Client: My target is the UPF0250 protein AMJ58_02220 from unclassified Gammaproteobacteria, possibly just one domain of it. Where does my 69-residue minibinder sit on it?

Target: MSGHDDLFEFPCEFPIKVMGHDTEAFRSLTLAIVERHAGPLPATRISQRSSSRGRFLSMTYTITAQSRDQLDDIYRELSASGVVLVAL

Starting binder: NPIIDKLERLVESGEMDEEDLYDLLYDIIEAYEALVEKYGIGRREFEEFLEEAEELVEKVKERKRRRRR

In silico complex, binder last:
Amino acid sequence: MSGHDDLFEFPCEFPIKVMGHDTEAFRSLTLAIVERHAGPLPATRISQRSSSRGRFLSMTYTITAQSRDQLDDIYRELSASGVVLVAL
Amino acid sequence: NPIIDKLERLVESGEMDEEDLYDLLYDIIEAYEALVEKYGIGRREFEEFLEEAEELVEKVKERKRRRRR
């Protein structure tokens, strides 16, 4: 993730934000990717925001990140999914 | 900036209108602000993003004015 410094102290709470078209594939695939690496997330760790016209969706998955490698792997897989327009 | 480049392409293709662009930009800015506040990191990238986002918004507004004329 080119936008983040390497000075994190792990474990830490990290808000992974992804954006894409509001589709079932986007919702299900991004969640599956995050949960595969970080384990099941309760609803309190998941938030969403729709664009005003409803065509785009932003999901925020807040995980307890265990390492920089874990975060890098998650972002790499999100980027490779084909459904993510933006990942932060 | 790859995020700005992608958003610009979506607007140019008609896949994203101005309102969608503004919504996504606002959401991205909030996310950067949260990371800067919580971890004290990414401020340089955030500032660069803001500059490029402003330029994109102005470009989109200028193109709209020219089409109306």

Consultant: It lies across several strands and their adjoining loops. The target offers hydrophobic surface at F8, F14, M19, F56, L85, V86 and L88, and positive charges at K17, R49, R53 and R55. The binder's second helix makes most of the contacts. All the structures and binding changes here come from calculation, not experiment.

Client: Call the best design so far the parent. What do E19A and K38H do to it?

Consultant: Computed binding stays about level, so the parent stands. Both positions are on the second helix and only graze the target. A19 now rests against target R53, while H38 loses the lysine's faint touch on target E13. Binder D17 and D20 gain salt bridges to target R55, but packing is lost elsewhere, which may offset them.

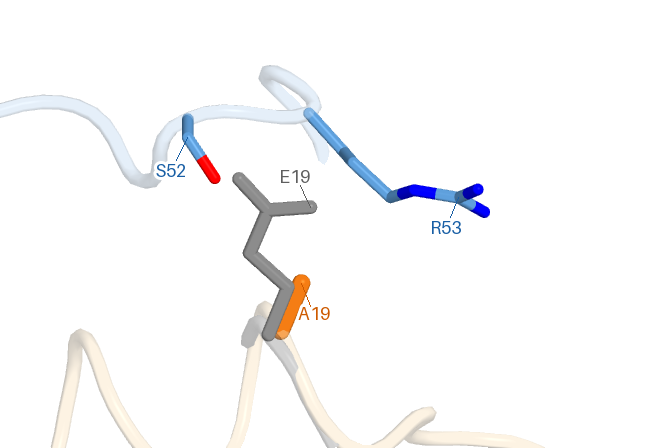
E19A beside target S52 and R53, with the old side chain gray, the new one orange and target residues blue. Throughout, dashed lines are the polar contacts of just the one model drawn; some don't hold up in repeat predictions, and the text doesn't count them.

Client: What about D20E?

Consultant: Computed binding goes up, and this mutant becomes the parent. On the second helix, glutamate keeps the packing against target R53 and F56 and trades a hydrogen bond to target S51 for a salt bridge to target R55. Aspartate also reaches that arginine in the previous mutant, so the extra methylene may help by allowing a more comfortable geometry.

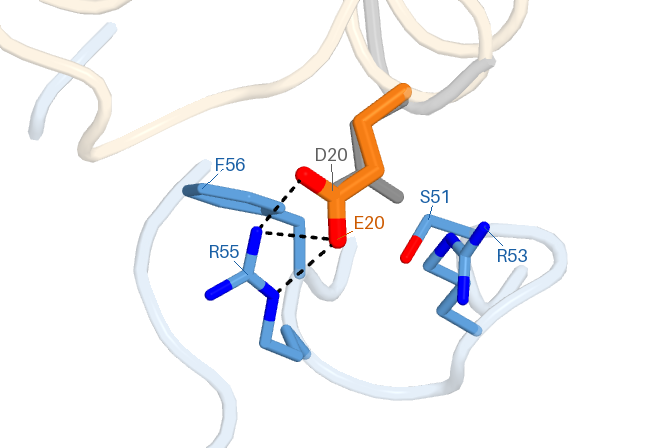
D20E with target S51, R53, R55 and F56.

Client: And E19L with E20Q?

Consultant: Computed binding goes down sharply. L19 only brushes target S52, as the glutamate does. Q20 stays against target F56 and hydrogen-bonds to the target S52 backbone, but loses the packing on target R53 and the salt bridge to target R55. Removing two negative charges beside those arginines is a plausible cause.

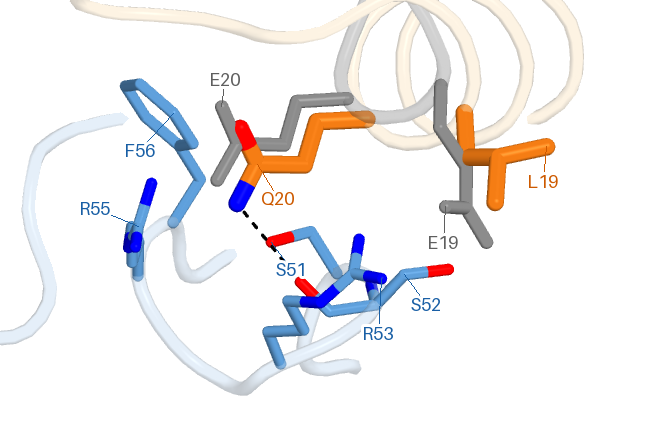
E20Q and E19L near target S52, R53, R55 and F56.

Client: How do E19W, E20L and I41L fare?

Consultant: They send computed binding far down. W19 hardly reaches target R55, and L20 touches target R55 and F56 without pairing charges. Binder D17 also loses its salt bridge to target R53. In the loop after the second helix, L41 keeps target F8 and adds target H4. The new contacts apparently cannot repay the lost ones.

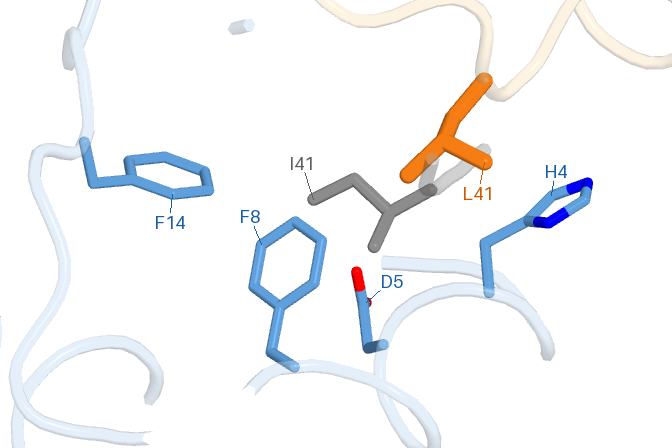
I41L with target H4, D5, F8 and F14.

Client: What happens with D23N, I28F and L35F?

Consultant: Computed binding goes down a long way. All three lie on the second helix. N23 loses the aspartate's hydrogen bonds to target S52. F28 keeps target M19 but exchanges target L88 for K17 and V86, while F35 keeps target F14 and exchanges target P15 for F8. Binder D27 stops packing against target K17 and M19, possibly through crowding, though no single substitution can be blamed.

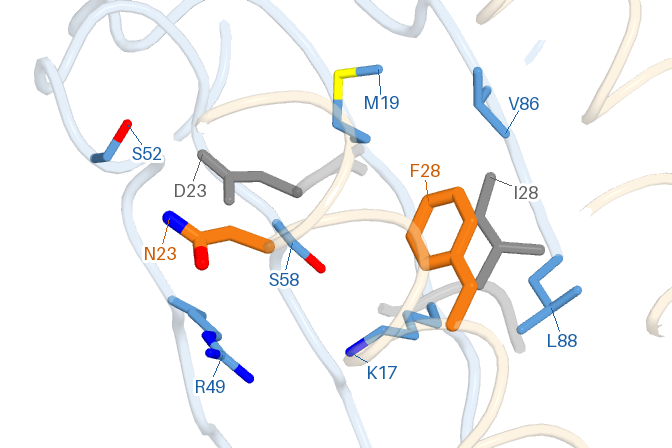
I28F and D23N with target K17, M19, S52, V86 and L88.

Client: And the smaller side chains of I28T and I41A?

Consultant: Computed binding goes down. T28 still touches target L88 but loses target M19, and A41 moves from target F8 to L7. Binder E45 also comes close to target D5, a like charge. Thinner hydrophobic packing and that repulsion could both contribute.

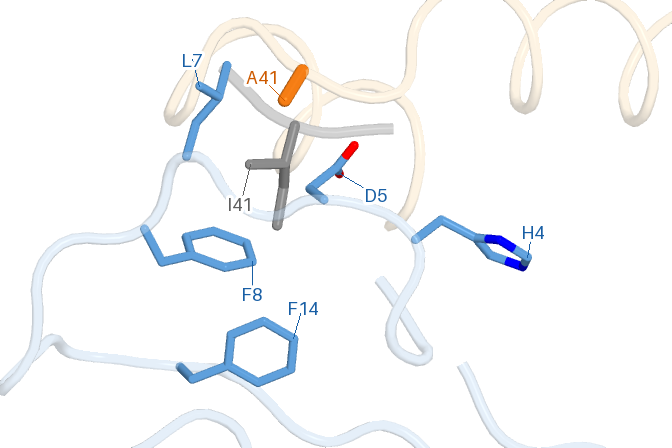
I41A near target D5, L7 and F8.

Client: What does D23W do alone?

Consultant: Computed binding is essentially unchanged, so the D20E mutant remains the parent. Tryptophan gives up the hydrogen bonds to target S52 and spreads over target R49, S50, S51, F56, L57 and S58, while binder L24 loses target F56. The broad new surface seems only to balance what is lost.

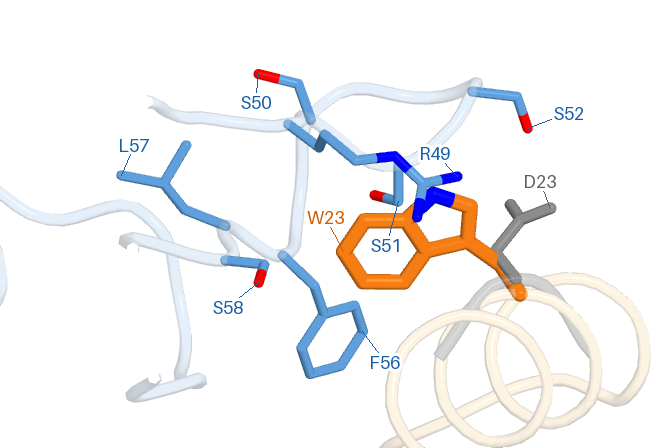
D23W with target R49 to S52 and F56 to S58.

Client: What about E20N, D23R and I28V?

Consultant: Computed binding goes down steeply. This mutant cannot be placed reliably on the target, so contacts offer no explanation. Chemically, removing two acids and adding an arginine looks ill suited to an arginine-rich patch.

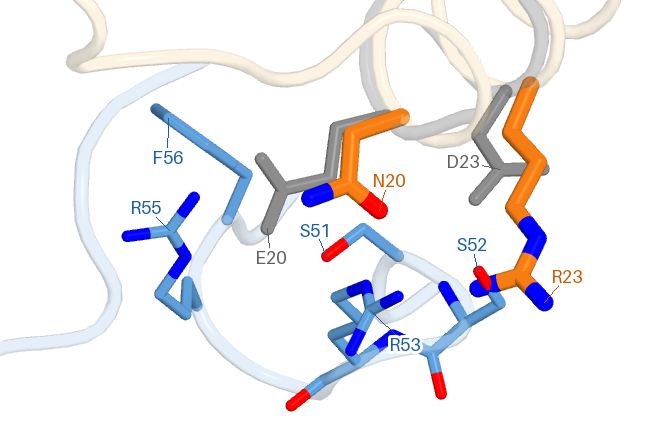
E20N and D23R, overlaid on the parent's pose, near target S52, R53 and R55.

Client: And K6Y, on the first helix?

Consultant: That brings computed binding down. Lysine both lies against target L85 and hydrogen-bonds to its backbone, whereas tyrosine keeps only the packing. Binder L10 also loses target L85, suggesting that the hydrogen bond helps hold this helix against the strand.

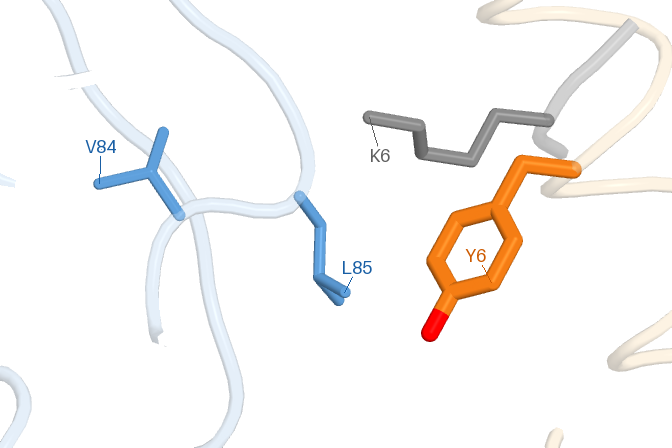
K6Y beside target V84 and L85.

Client: What do D17F, D23W and D27N do together?

Consultant: Computed binding goes up, and all three pass into the new parent. In the loop between the first two helices, F17 gives up a salt bridge to target R53 and lies against target R53 and R55, while binder E19 takes over that bridge. W23 again covers the strands around target S50 and L57. A helical turn along, N27 keeps target M19 but replaces salt bridges to target K17 and R49 with a hydrogen bond to the latter. Since D23W alone is neutral, the gain seems to need at least one of its companions. Aromatic rings often sit well against arginines, which may help here.

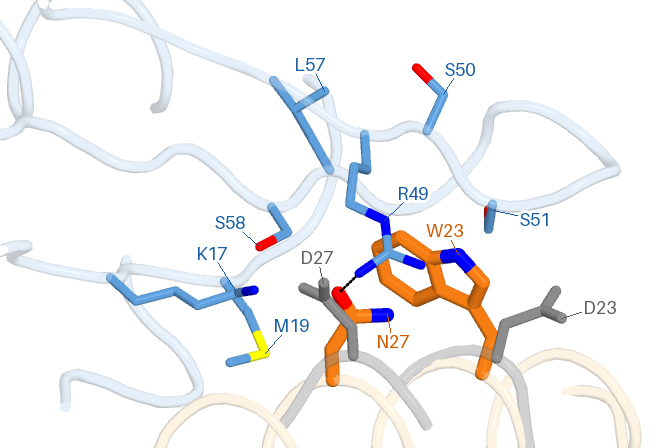
D23W and D27N with target K17, M19, R49, S50, S51, L57 and S58.

Client: How about A31D?

Consultant: Computed binding goes down heavily. This alanine on the second helix nestles against target K17 and L88. Aspartate gains a salt bridge to the lysine but loses the leucine. Stripping water from a carboxylate in a snug, partly hydrophobic spot probably costs more than the bridge returns.

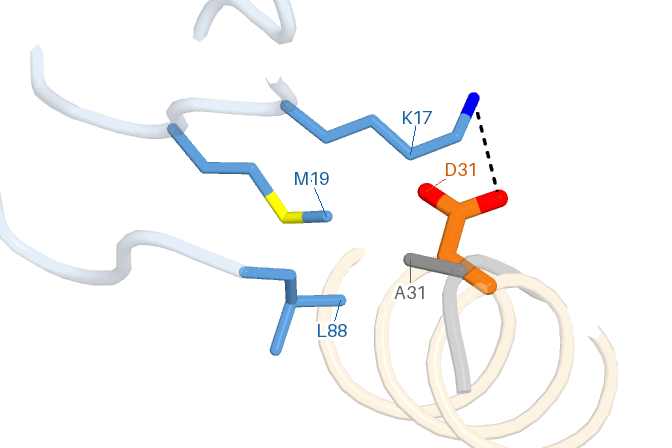
A31D with target K17, M19 and L88.

Client: And E15N with E20N?

Consultant: Computed binding goes far down, and the binder adopts a different pose. In the parent, loop residue E15 makes a backbone hydrogen bond to target R55, and E20 engages target R55 and F56. Neither asparagine holds a lasting contact, so this region may help set the binder's orientation.

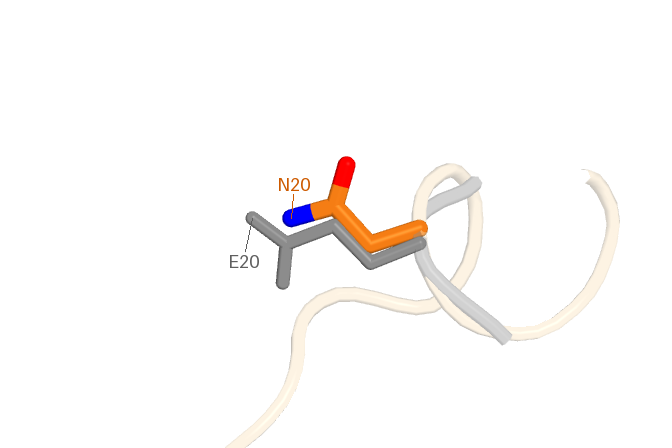
E20N, with the parent overlaid on the new pose and no target residue near enough to draw.

Client: What follows from K6A and E19N?

Consultant: Computed binding goes down markedly, with no trustworthy pose to inspect. Alanine cannot supply the lysine's hydrogen bond to target L85, nor asparagine the salt bridge to target R53. Either loss, or both, could be responsible.

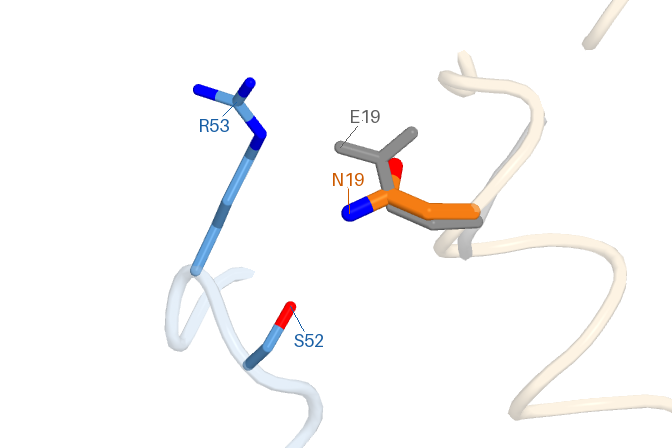
E19N, overlaid on the parent's pose, beside target S52 and R53.

Client: What about Y39S and I41V?

Consultant: With these, computed binding goes up, and the mutant becomes the parent. At the end of the second helix, Y39 touches target F8 and P15 and hydrogen-bonds to the target E13 backbone. S39 keeps target F8 and forms a backbone-to-backbone hydrogen bond with target L7, while binder K38 takes over the bond to target E13 and also touches target F8. V41 shifts from target F8 to D5 and D6. Binder I28 and Y32 lose their packing against target L88, but the smaller side chains may let the target's N-terminal loop settle closer.

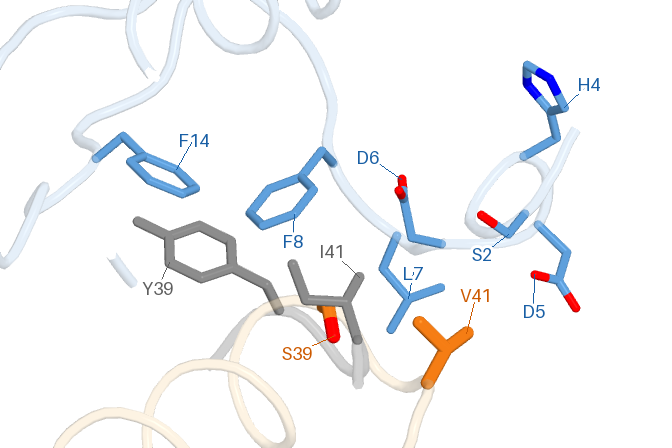
Y39S and I41V with target D5, D6, L7 and F8.

Client: And F17E, E19S and I28L?

Consultant: Computed binding goes down by a wide margin. E17 forms a salt bridge with target R53, but the ring's packing against target R53 and R55 disappears, and S19 loses its own bridge. L28 touches target M19 and V86 just as isoleucine does. Binder L24, A31 and S39 also lose contacts, so the damage may extend along the helix.

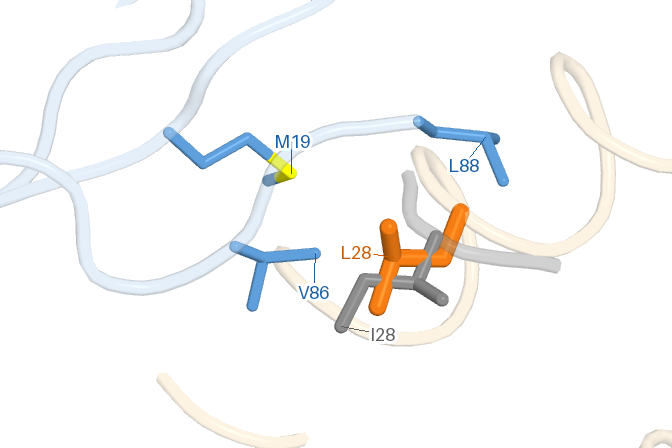
I28L with target M19, V86 and L88.

Client: What does Y32R do?

Consultant: It takes computed binding down. Either side chain at this second-helix position only skims target L88, so direct contacts do not explain the drop. The effect may be indirect: binder A31 loses target L88, binder L35 loses target F14, and binder K38 loses its hydrogen bond to target E13.

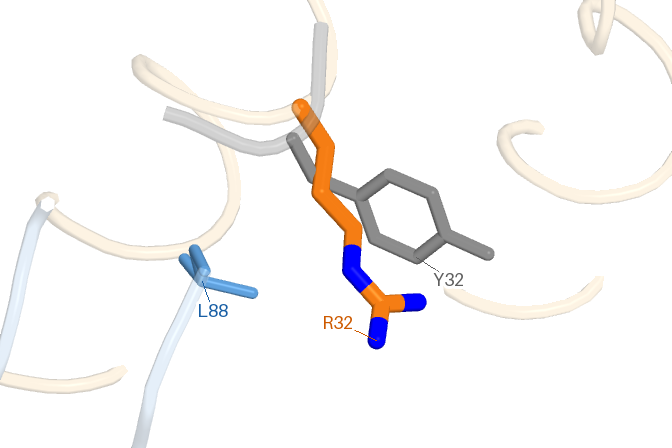
Y32R beside target L88.

Client: Which design comes out best overall?

Consultant: The one carrying D17F, D20E, D23W, D27N, Y39S and I41V. Its computed binding is far above the start's, and its interface is predicted with confidence.

Its sequence: NPIIDKLERLVESGEMFEEELYWLLYNIIEAYEALVEKSGVGRREFEEFLEEAEELVEKVKERKRRRRR

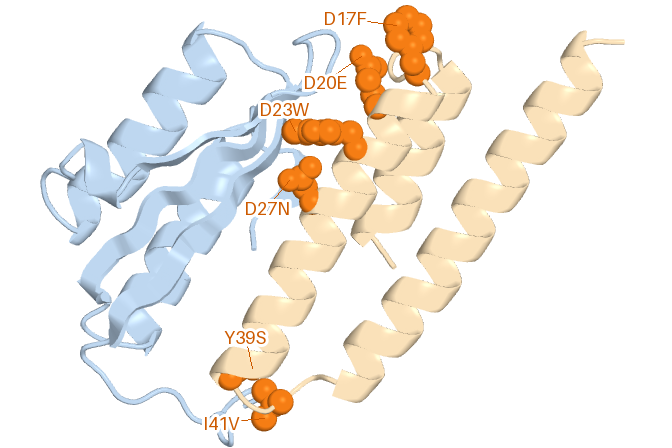
The whole final complex, with the target pale blue, the binder pale orange and side chains that differ from the start as orange spheres.

Client: So what does this target want from a binder?

Consultant: Around target R53 and R55, the predictions favor glutamates at binder positions 19 and 20, with the clearest evidence for E20. They favor binder F17, W23 and N27 as a set, laying aromatic rings over the arginines and neighboring strands. On the first helix, they prefer lysine at 6, which can hydrogen-bond to the target L85 backbone.

Across the hydrophobic patch, they favor keeping binder I28 against target M19 and V86, a small nonpolar residue at 31, and binder L35 against target F14, although positions 28 and 35 only change alongside others. Near the target's N-terminal loop, they prefer the smaller pair of binder S39 and V41.

They argue against removing the acids at 19 and 20, placing aspartate at 31 or arginine at 32, and assuming that an extra salt bridge or a broader contact will by itself raise predicted binding.